The target was a DUF1652 domain-containing protein from Pseudomonas.

Target sequence (residues cited without a prefix): MISLLELRHIIETAFLPTQCVCTIDADNRLMVQLINPVTQVEELTVAGIDPVDLSSSRAIAKFVVEIKEEARLRRDASVRSYRRG

Starting antibody Fv (heavy chain H: and light chain L:, each numbered sequentially): VH: QVQLVQSGAEVKKPGASVKVSCKASGYTFSNSYVNWMRQAPGQGLEWMGWIKEDNGETTYADKFQGRVTFTLDTSISTAYMELSRLRSDDTAVYYCARQSRFQSDLAYWGQGTLVTVSS VL: DVVMTQSPLSLPVTLGQPASISCRSSQSLVDSNGDSYLHWYLQKPGQSPQLLIYLASYRQSGVPDRFSGSGSGTDFTLKISRVEAEDVGVYYCMQSKQYPLTFGQGTKLEIK

Predicted complex (target, then binder):
């Protein structure tokens, strides 16, 4: 059984080249933050991730793909939305 | 690039039905939710329910249960909302919005569809 | 249903000055993992709502850093450090901890 610290490292590595900070809270839940490569600030936060849901290489890969896609969609939509106001 | 484009304004008589479309472009329906809200003139936002993008599962707000139906056509990435037995207090702008399954927020909204119900 | 109460409902602000909007929920919006399911939206005149802040405190991509959110549980605040003309509109809080999704009544921000 891999430790939560090992899982954190695997997740951060699986996001590369996208920079990700993965943290573990007091309830052993994960938080993933994607870092904007230009501004170096947090771009998307996903919290409350149950490590049980990330128990296989396929589950981790799917999770990473889905989070990257959410970040892409938010970048595309939000830039147009605010400035038009 | 990412857009939710809704069908055009409608004028209906009391007792009729209206069907509003919401077409996604820049992404494909997958594992999130299309939510429907409405906003009466000069008033706030009211949630009507959602439809799950991948399997068509629905939840309706109690106020609209029995009058509203959500459907999907996944081949054209389009969600539909049909409201029946219209009355004058159904006059509102109707919005679709994509709800993130991760944050549960509504980050992407359609432009709105004005439905006017008058005799 | 979770009732969301905003204050003030009308907020005239001098250009360049700070603004603060309060949102209170009738039930706690924090779940067992510590997330606050509270989101802030701006509806500019003639536009659909747009997301500003999600999960109480995280700024949506592309939203200016003069916007910040804080709070937990039942009491939440949206702050604008220096109001600009483009910030005019109606601000809504929304909870997503449970269905039905419910919105605050809105706070109309105007430049006086």
């Amino acid at each position: 059984m891999i430790s939560l610290l090992e899982l954190r490292h695997i997740i951060e590595t699986a996001f590369l080249p996208t920079q990700c900070v993965c943290t573990i809270d007091a309830d052993n839940r994960l938080m993933v933050q994607l870092i904007n490569p230009v501004t170096q600030v947090e771009e998307l936060t996903v919290a409350g991730i149950d490590p049980v849901d990330l128990s296989s290489s396929r589950a981790i890969a799917k999770f990473v793909v889905e989070i990257k896609e959410e970040a892409r969609l938010r970048r595309d939509a939000s830039v147009r939305s605010y400035r038009r106001g | 690039q990412v857009q939710l484009v809704q069908s055009g304004a409608e004028v209906k008589k009391p007792g009729a039905s209206v069907k509003v479309s919401c077409k996604a472009s820049g992404y494909t329906f997958s594992n999130s939710y299309v939510n429907w809200m409405r906003q009466a003139p000069g008033q706030g936002l009211e949630w009507m329910g959602w439809i799950k993008e991948d399997n068509g599962e629905t939840t309706y707000a109690d106020k609209f249960q029995g009058r509203v139906t959500f459907t999907l056509d996944t081949s054209i990435s389009t969600a539909y909302m049909e409201l029946s037995r219209l009355r004058s207090d159904d006059t509102a702008v109707y919005y679709c919005a994509r709800q993130s399954r991760f944050q549960s927020d509504l980050a992407y909204w359609g432009q709105g569809t004005l439905v006017t119900v008058s005799s | 249903d979770v009732v969301m109460t905003q204050s003030p409902l009308s907020l005239p602000v001098t250009l360049g000055q700070p603004a603060s909007i309060s949102c209170r929920s009738s039930q706690s919006l924090v779940d067992s993992n510590g997330d606050s399911y509270l989101h802030w939206y701006l509806q500019k005149p003639g536009q659909s709502p747009q997301l500003l802040i999600y999960l109480a405190s995280y700024r949506q991509s592309g939203v200016p850093d003069r916007f910040s959110g804080s709070g937990s549980g039942t009491d939440f605040t949206l702050k604008i450090s220096r109001v600009e003309a483009e910030d005019v509109g109606v601000y809504y809080c929304m909870q997503s901890k449970q269905y039905p999704l419910t919105f605050g009544q809105g706070t109309k921000l105007e430049i006086k």

None of these antibodies was made or assayed, and all structures and effects on binding are predictions.

Trial 1 introduced L:p.Tyr58Leu in CDR-L2, and the variant was predicted to bind worse than the starting design, which stayed the incumbent. The tyrosine had rested against Thr45, on a strand of the target. The leucine variant could not be placed reliably, so it is only an inference that a shorter, branched side chain covered this surface less well.

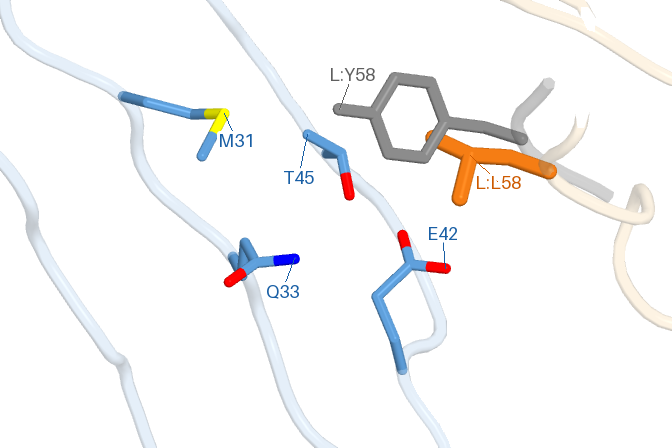
L:p.Tyr58Leu is shown with the old side chain in gray, the new one in orange, and target Met31, Gln33, Glu42 and Thr45 in blue. Dashes in these pictures mark polar contacts in a single prediction; the discussion ignores those that don't recur across predictions.

In trial 2, L:p.Ser32Asp in CDR-L1 left predicted binding essentially unchanged and was not kept. Serine and aspartate both only grazed Asp27, in a target loop. Neighboring carboxylates can repel, but this contact was probably too marginal to matter.

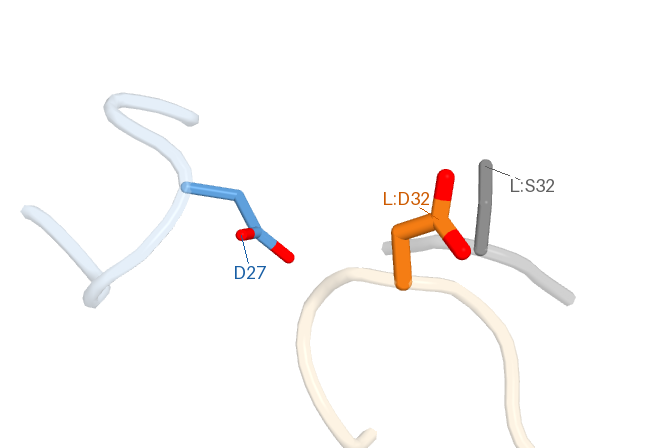
L:p.Ser32Asp is shown beside target Asp27.

Trial 3, H:p.Ala107Gly in CDR-H3, was computed to be unfavorable. The alanine had packed against Arg74 on a target helix, and no dependable model emerged for the variant. Glycine removes the methyl group and loosens the backbone, and either effect could have contributed.

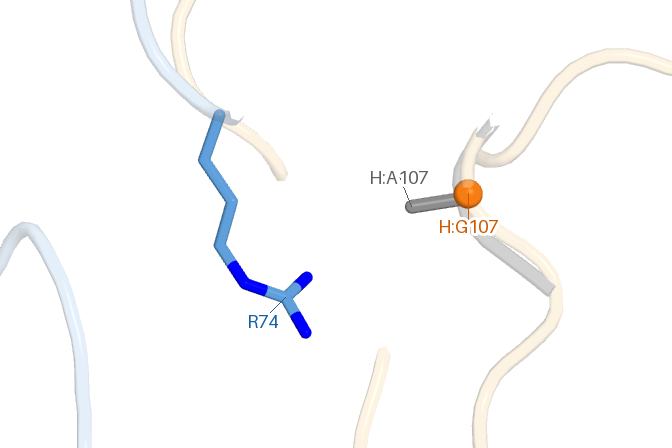
H:p.Ala107Gly is shown beside target Arg74.

With L:p.Leu55Val in CDR-L2, trial 4 was inferior by the score. The leucine had only brushed Thr45, and the variant's binding geometry was uncertain, so the contacts did not explain the loss.

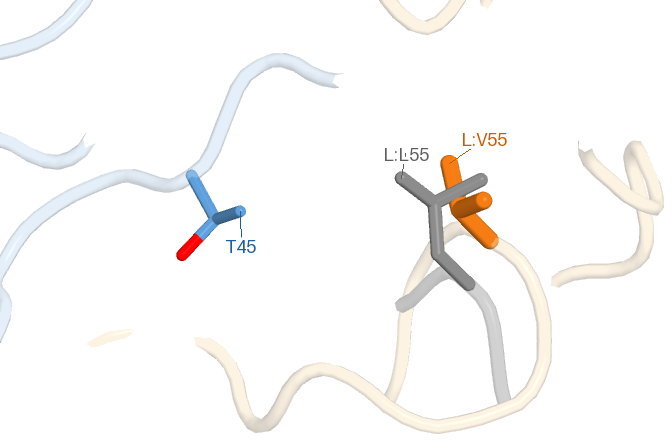
L:p.Leu55Val is shown beside target Thr45.

Trial 5 made L:p.Leu55Ser, which was predicted to bind about as well as the incumbent and was not retained. Serine made no persistent target contact. Elsewhere, H:Ser100 gained a hydrogen bond to Arg74, while L:Tyr54 lost its hydrogen bond to Glu42 and its packing against Thr45. Since the smaller serine was tolerated, valine may have suffered from branching next to the backbone rather than from lost bulk.

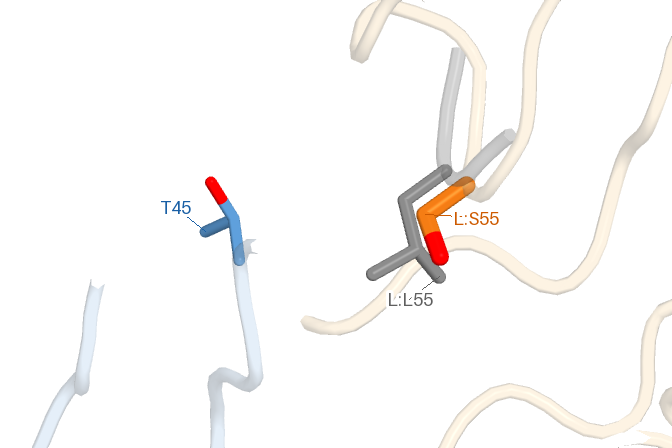
L:p.Leu55Ser is shown beside target Thr45.

In trial 6, H:p.Ser100Lys in CDR-H3 was predicted to destabilize the complex severely. The serine had made glancing contact with Glu70 and Arg74, and the variant had no trustworthy placement. Although lysine might have paired with Glu70, it probably crowded the site and brought positive charge too near Arg74.

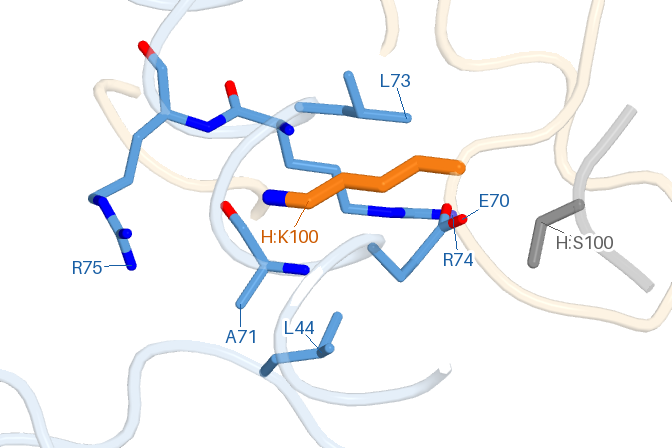
H:p.Ser100Lys is laid onto the earlier design's pose, with target Leu44, Glu70, Ala71, Leu73, Arg74 and Arg75.

Trial 7 tested H:p.Arg98Ile in CDR-H3, and predicted binding was greatly reduced. The arginine had formed a salt bridge with Glu70 on the helix. The new contacts could not be assigned, but isoleucine has neither the charge nor the reach to replace that bridge, a likely cause of the loss.

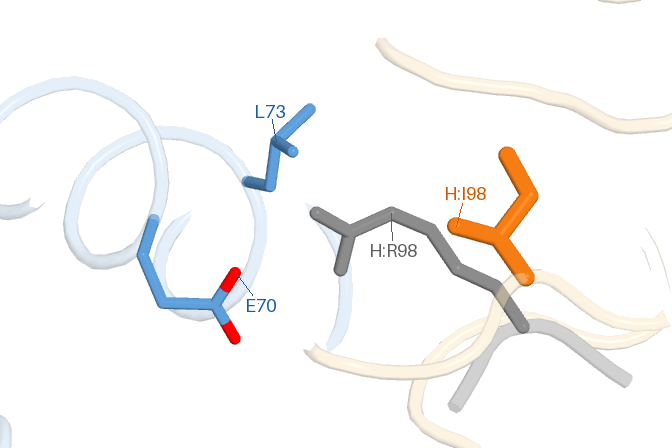
H:p.Arg98Ile is shown with target Glu70 and Leu73.

Trial 8, H:p.Gln103Phe in CDR-H3, was computed to be roughly neutral, and the incumbent stood. Glutamine had hydrogen-bonded to Arg74 and the backbone of Thr45, linking helix and strand. Phenylalanine instead lay against Leu44, Thr45, Val46, Glu70 and Arg74. Among other shifts, H:Thr28 gained hydrogen bonds to Glu69, and H:Tyr108 lost its bond to the Arg74 backbone. Broad packing apparently made up for the lost polar contacts.

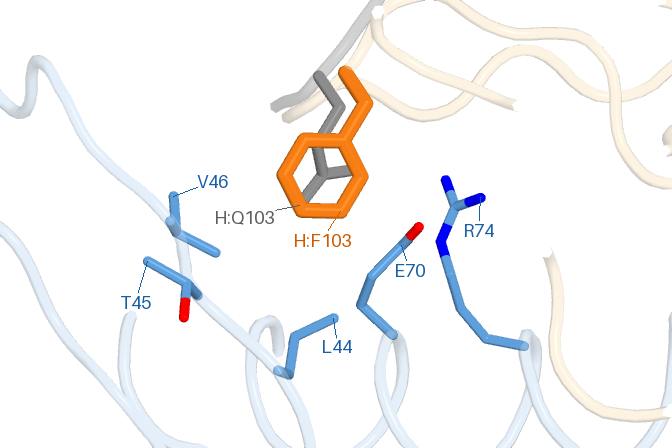
H:p.Gln103Phe is shown with target Leu44, Thr45, Val46, Glu70 and Arg74.

The variant in trial 9, H:p.Ser100Arg, was predicted to bind far worse. As with lysine, no reliable complex was obtained. Together the two results suggested that the serine's position beside Glu70 and Arg74 could not accept a long, positive side chain, though they did not separate size from charge.

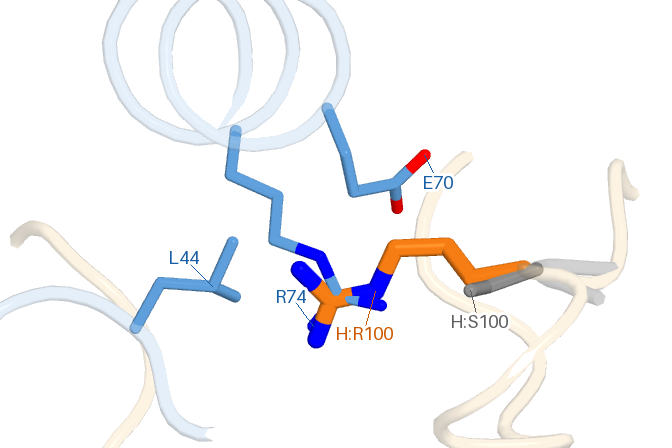
H:p.Ser100Arg is laid onto the earlier design's pose, with target Leu44, Glu70 and Arg74.

In trial 10, H:p.Arg98Met was computed to be unfavorable, though less so than isoleucine. It too removed the charge that paired with Glu70, and its contacts remained unresolved. Flexible, unbranched methionine may have mimicked arginine's hydrocarbon stem better.

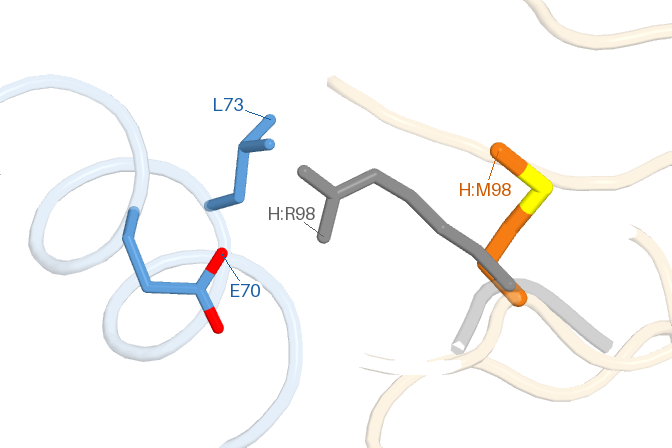
H:p.Arg98Met is shown with target Glu70 and Leu73.

Trial 11 made H:p.Gln103Ser, which reduced predicted binding. The model was too uncertain to show new contacts. Serine can form hydrogen bonds, but was probably too short to span Thr45 and Arg74 as both glutamine and phenylalanine had.

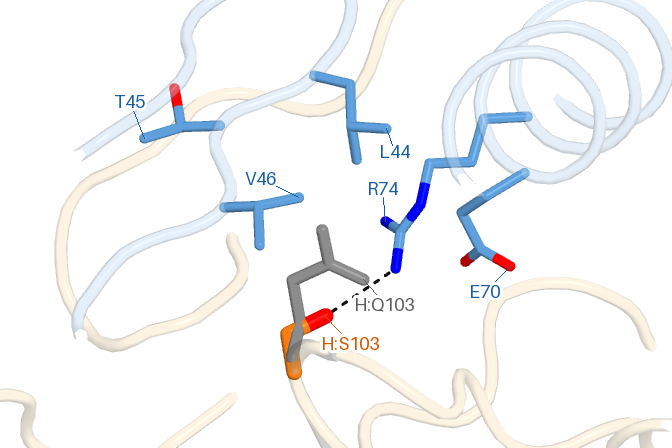
H:p.Gln103Ser is shown with target Leu44, Thr45, Val46, Glu70 and Arg74.

In trial 12, L:p.Tyr58Lys was predicted to stabilize the complex greatly, and this variant became the incumbent. Lysine preserved the packing against Thr45 and also lay along Glu42, forming a salt bridge with it. The gain plausibly came from a long stem that covered the strand while delivering a positive tip to the acidic loop residue.

The surrounding interface adjusted too. H:Ser100 settled against Glu70 and L:Leu55 against Thr45, while L:Asp31 came near the like-charged Asp25. H:Gln103 lost its hydrogen bond to Arg74, and H:Val2 and H:Tyr27 eased away from Asp76 and Leu73, respectively.

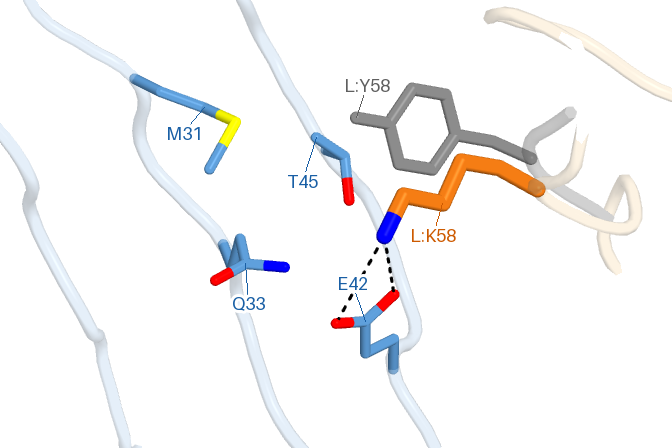
L:p.Tyr58Lys is shown with target Met31, Gln33, Glu42 and Thr45.

Trial 13 added L:p.Ser61Met in CDR-L2 to the new incumbent; predicted binding was about the same, and the change was dropped. Serine had skimmed Arg74, Arg75 and Ser78, whereas methionine packed against Glu43 and Arg75, and neighboring L:Gln60 gained packing against Arg74. The added contact may have been offset by the cost of ordering a flexible side chain.

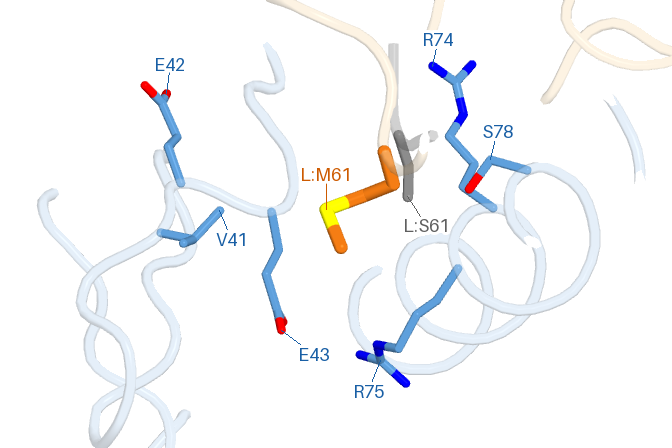
L:p.Ser61Met is shown with target Val41, Glu42, Glu43, Arg74, Arg75 and Ser78.

Trial 14, L:p.Asp35Val in CDR-L1, improved predicted binding and was carried forward with L:Lys58 in the incumbent. Both side chains packed against Ala47 on the strand, and L:Gln60 again gained packing against Arg74. Alanine's methyl group offers a carboxylate nothing in return for displaced water, so nonpolar valine was probably the better match.

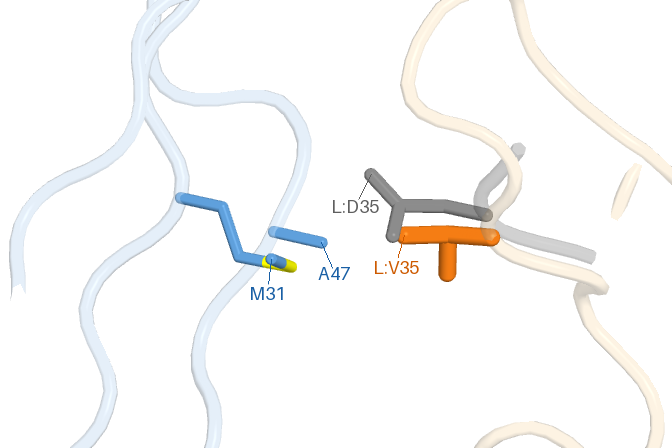
L:p.Asp35Val is shown with target Met31 and Ala47.

Trial 15 repeated H:p.Gln103Ser on this incumbent, where it was computed to be strongly unfavorable. Here glutamine had hydrogen-bonded to the Thr45 backbone and leaned against Arg74. Serine formed a hydrogen bond to Arg74 but lost the link to the strand, again suggesting that reach mattered. H:Ser100 also lost its packing against Glu70 and H:Tyr108 its hydrogen bond to that residue, although H:Phe102 gained contact there.

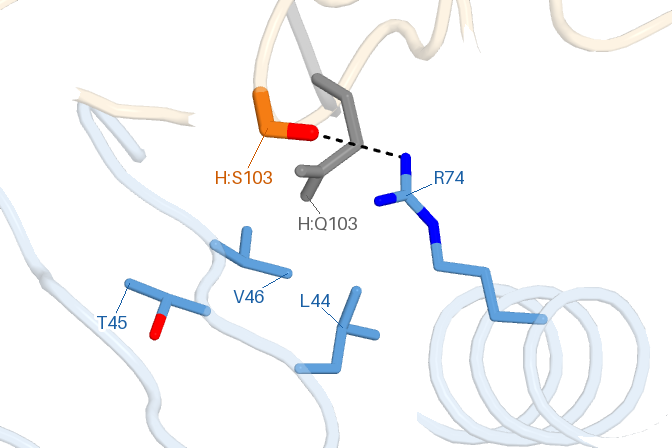
H:p.Gln103Ser is shown with target Leu44, Thr45, Val46 and Arg74.

In trial 16, H:p.Tyr27Trp in CDR-H1 was markedly inferior by the score. Tryptophan packed against Leu73, which the incumbent's tyrosine scarcely reached, and nearby H:Val2 and H:Gly26 gained contacts. However, the hydrogen bonds from H:Gln1 to Arg80 and from H:Tyr108 to Glu70 disappeared, and H:Ser100 traded packing against Glu70 for a hydrogen bond. The larger ring may have shifted the fit along the helix, but these exchanges did not clearly explain so large a loss.

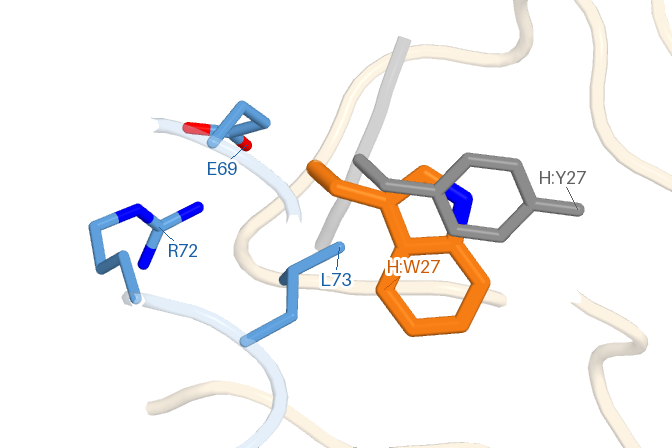
H:p.Tyr27Trp is shown with target Glu69, Arg72 and Leu73.

Trial 17 introduced L:p.Gln60Phe in CDR-L2, with no clear effect on predicted binding, so glutamine stayed. It had both packed against and hydrogen-bonded to Arg74, whereas the ring lay against Arg74 and Ala77. CDR-L1 gained packing at Asp25 and Ala47, and the contacts of H:Tyr108 were rearranged. As at H:Gln103, aromatic packing seemed an even trade for hydrogen bonding.

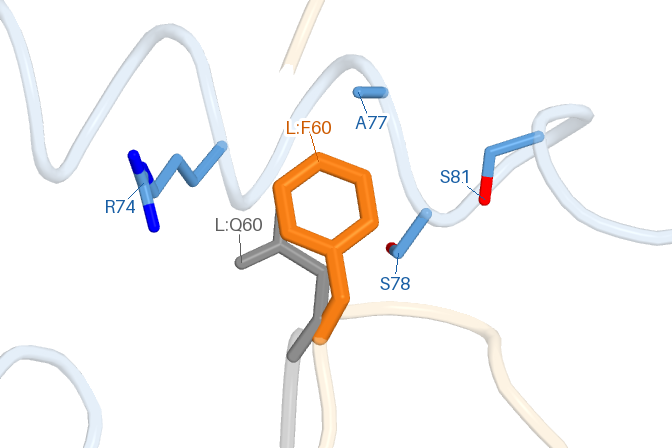
L:p.Gln60Phe is shown with target Arg74, Ala77, Ser78 and Ser81.

With L:p.Lys58Leu, the variant in trial 18 was predicted to bind much worse than the incumbent. Leucine still touched Thr45 but lost both the packing and the salt bridge with Glu42, and H:Gln103 lost its hold on Thr45 and Arg74. Tyrosine, lysine and leucine could all contact Thr45, so pairing with Glu42 was the likeliest source of lysine's advantage.

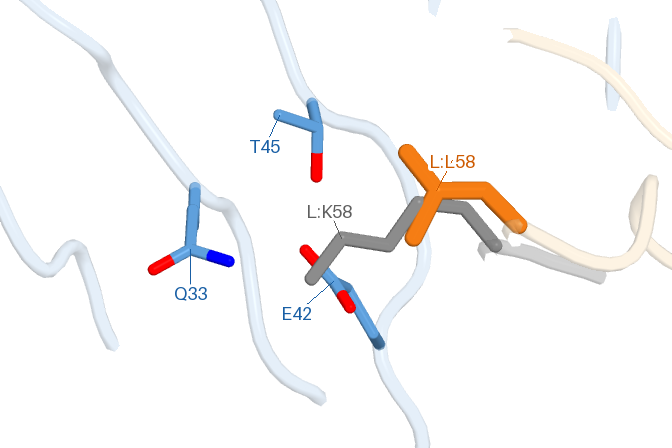
L:p.Lys58Leu is shown with target Gln33, Glu42 and Thr45.

The best design overall was that of trial 14, L:p.Asp35Val/L:p.Tyr58Lys. It was predicted to bind far better than the start, and its interface was modelled with moderate confidence.

Its sequence was: VH: QVQLVQSGAEVKKPGASVKVSCKASGYTFSNSYVNWMRQAPGQGLEWMGWIKEDNGETTYADKFQGRVTFTLDTSISTAYMELSRLRSDDTAVYYCARQSRFQSDLAYWGQGTLVTVSS VL: DVVMTQSPLSLPVTLGQPASISCRSSQSLVDSNGVSYLHWYLQKPGQSPQLLIYLASKRQSGVPDRFSGSGSGTDFTLKISRVEAEDVGVYYCMQSKQYPLTFGQGTKLEIK

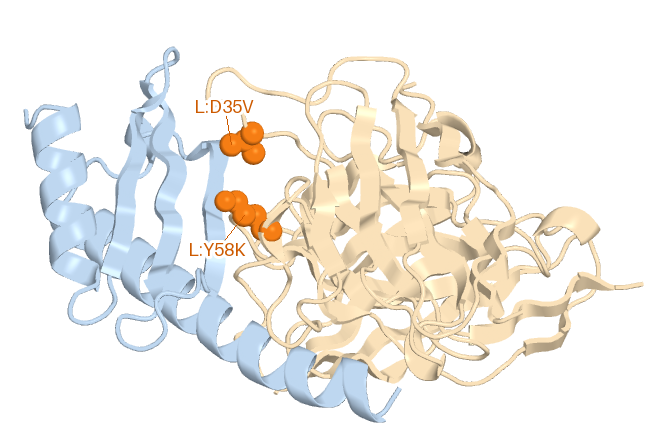
The whole final complex is shown with the target in pale blue, the binder in pale orange, and the changed side chains L:Val35 and L:Lys58 as orange spheres.

For this target, the predictions favored long, positive side chains placed to meet particular glutamates: L:Lys58 at Glu42 and H:Arg98 at Glu70. They also favored nonpolar L:Val35 against Ala47, and a residue large enough to span strand and helix at H:103, where glutamine or phenylalanine served. In the final model, H:Arg101 paired with Glu66, H:Asp105 paired with Arg74, H:Phe102 packed among Val46, Phe63, Glu66 and Ile67, and H:Tyr108 lay along the helix. L:Tyr54 met the strand, and other light-chain framework residues surrounded Tyr82. These additional positions were never varied, so their preferences remained untested.

The predictions disfavored lysine or arginine in place of H:Ser100, hydrophobic replacements for either tested salt bridge, serine at H:103, glycine at H:107, valine at L:55 and tryptophan at H:27. Extra nonpolar bulk at L:60 or L:61 brought no computed benefit, whereas both favorable changes matched a side chain's chemistry to the target residue it faced.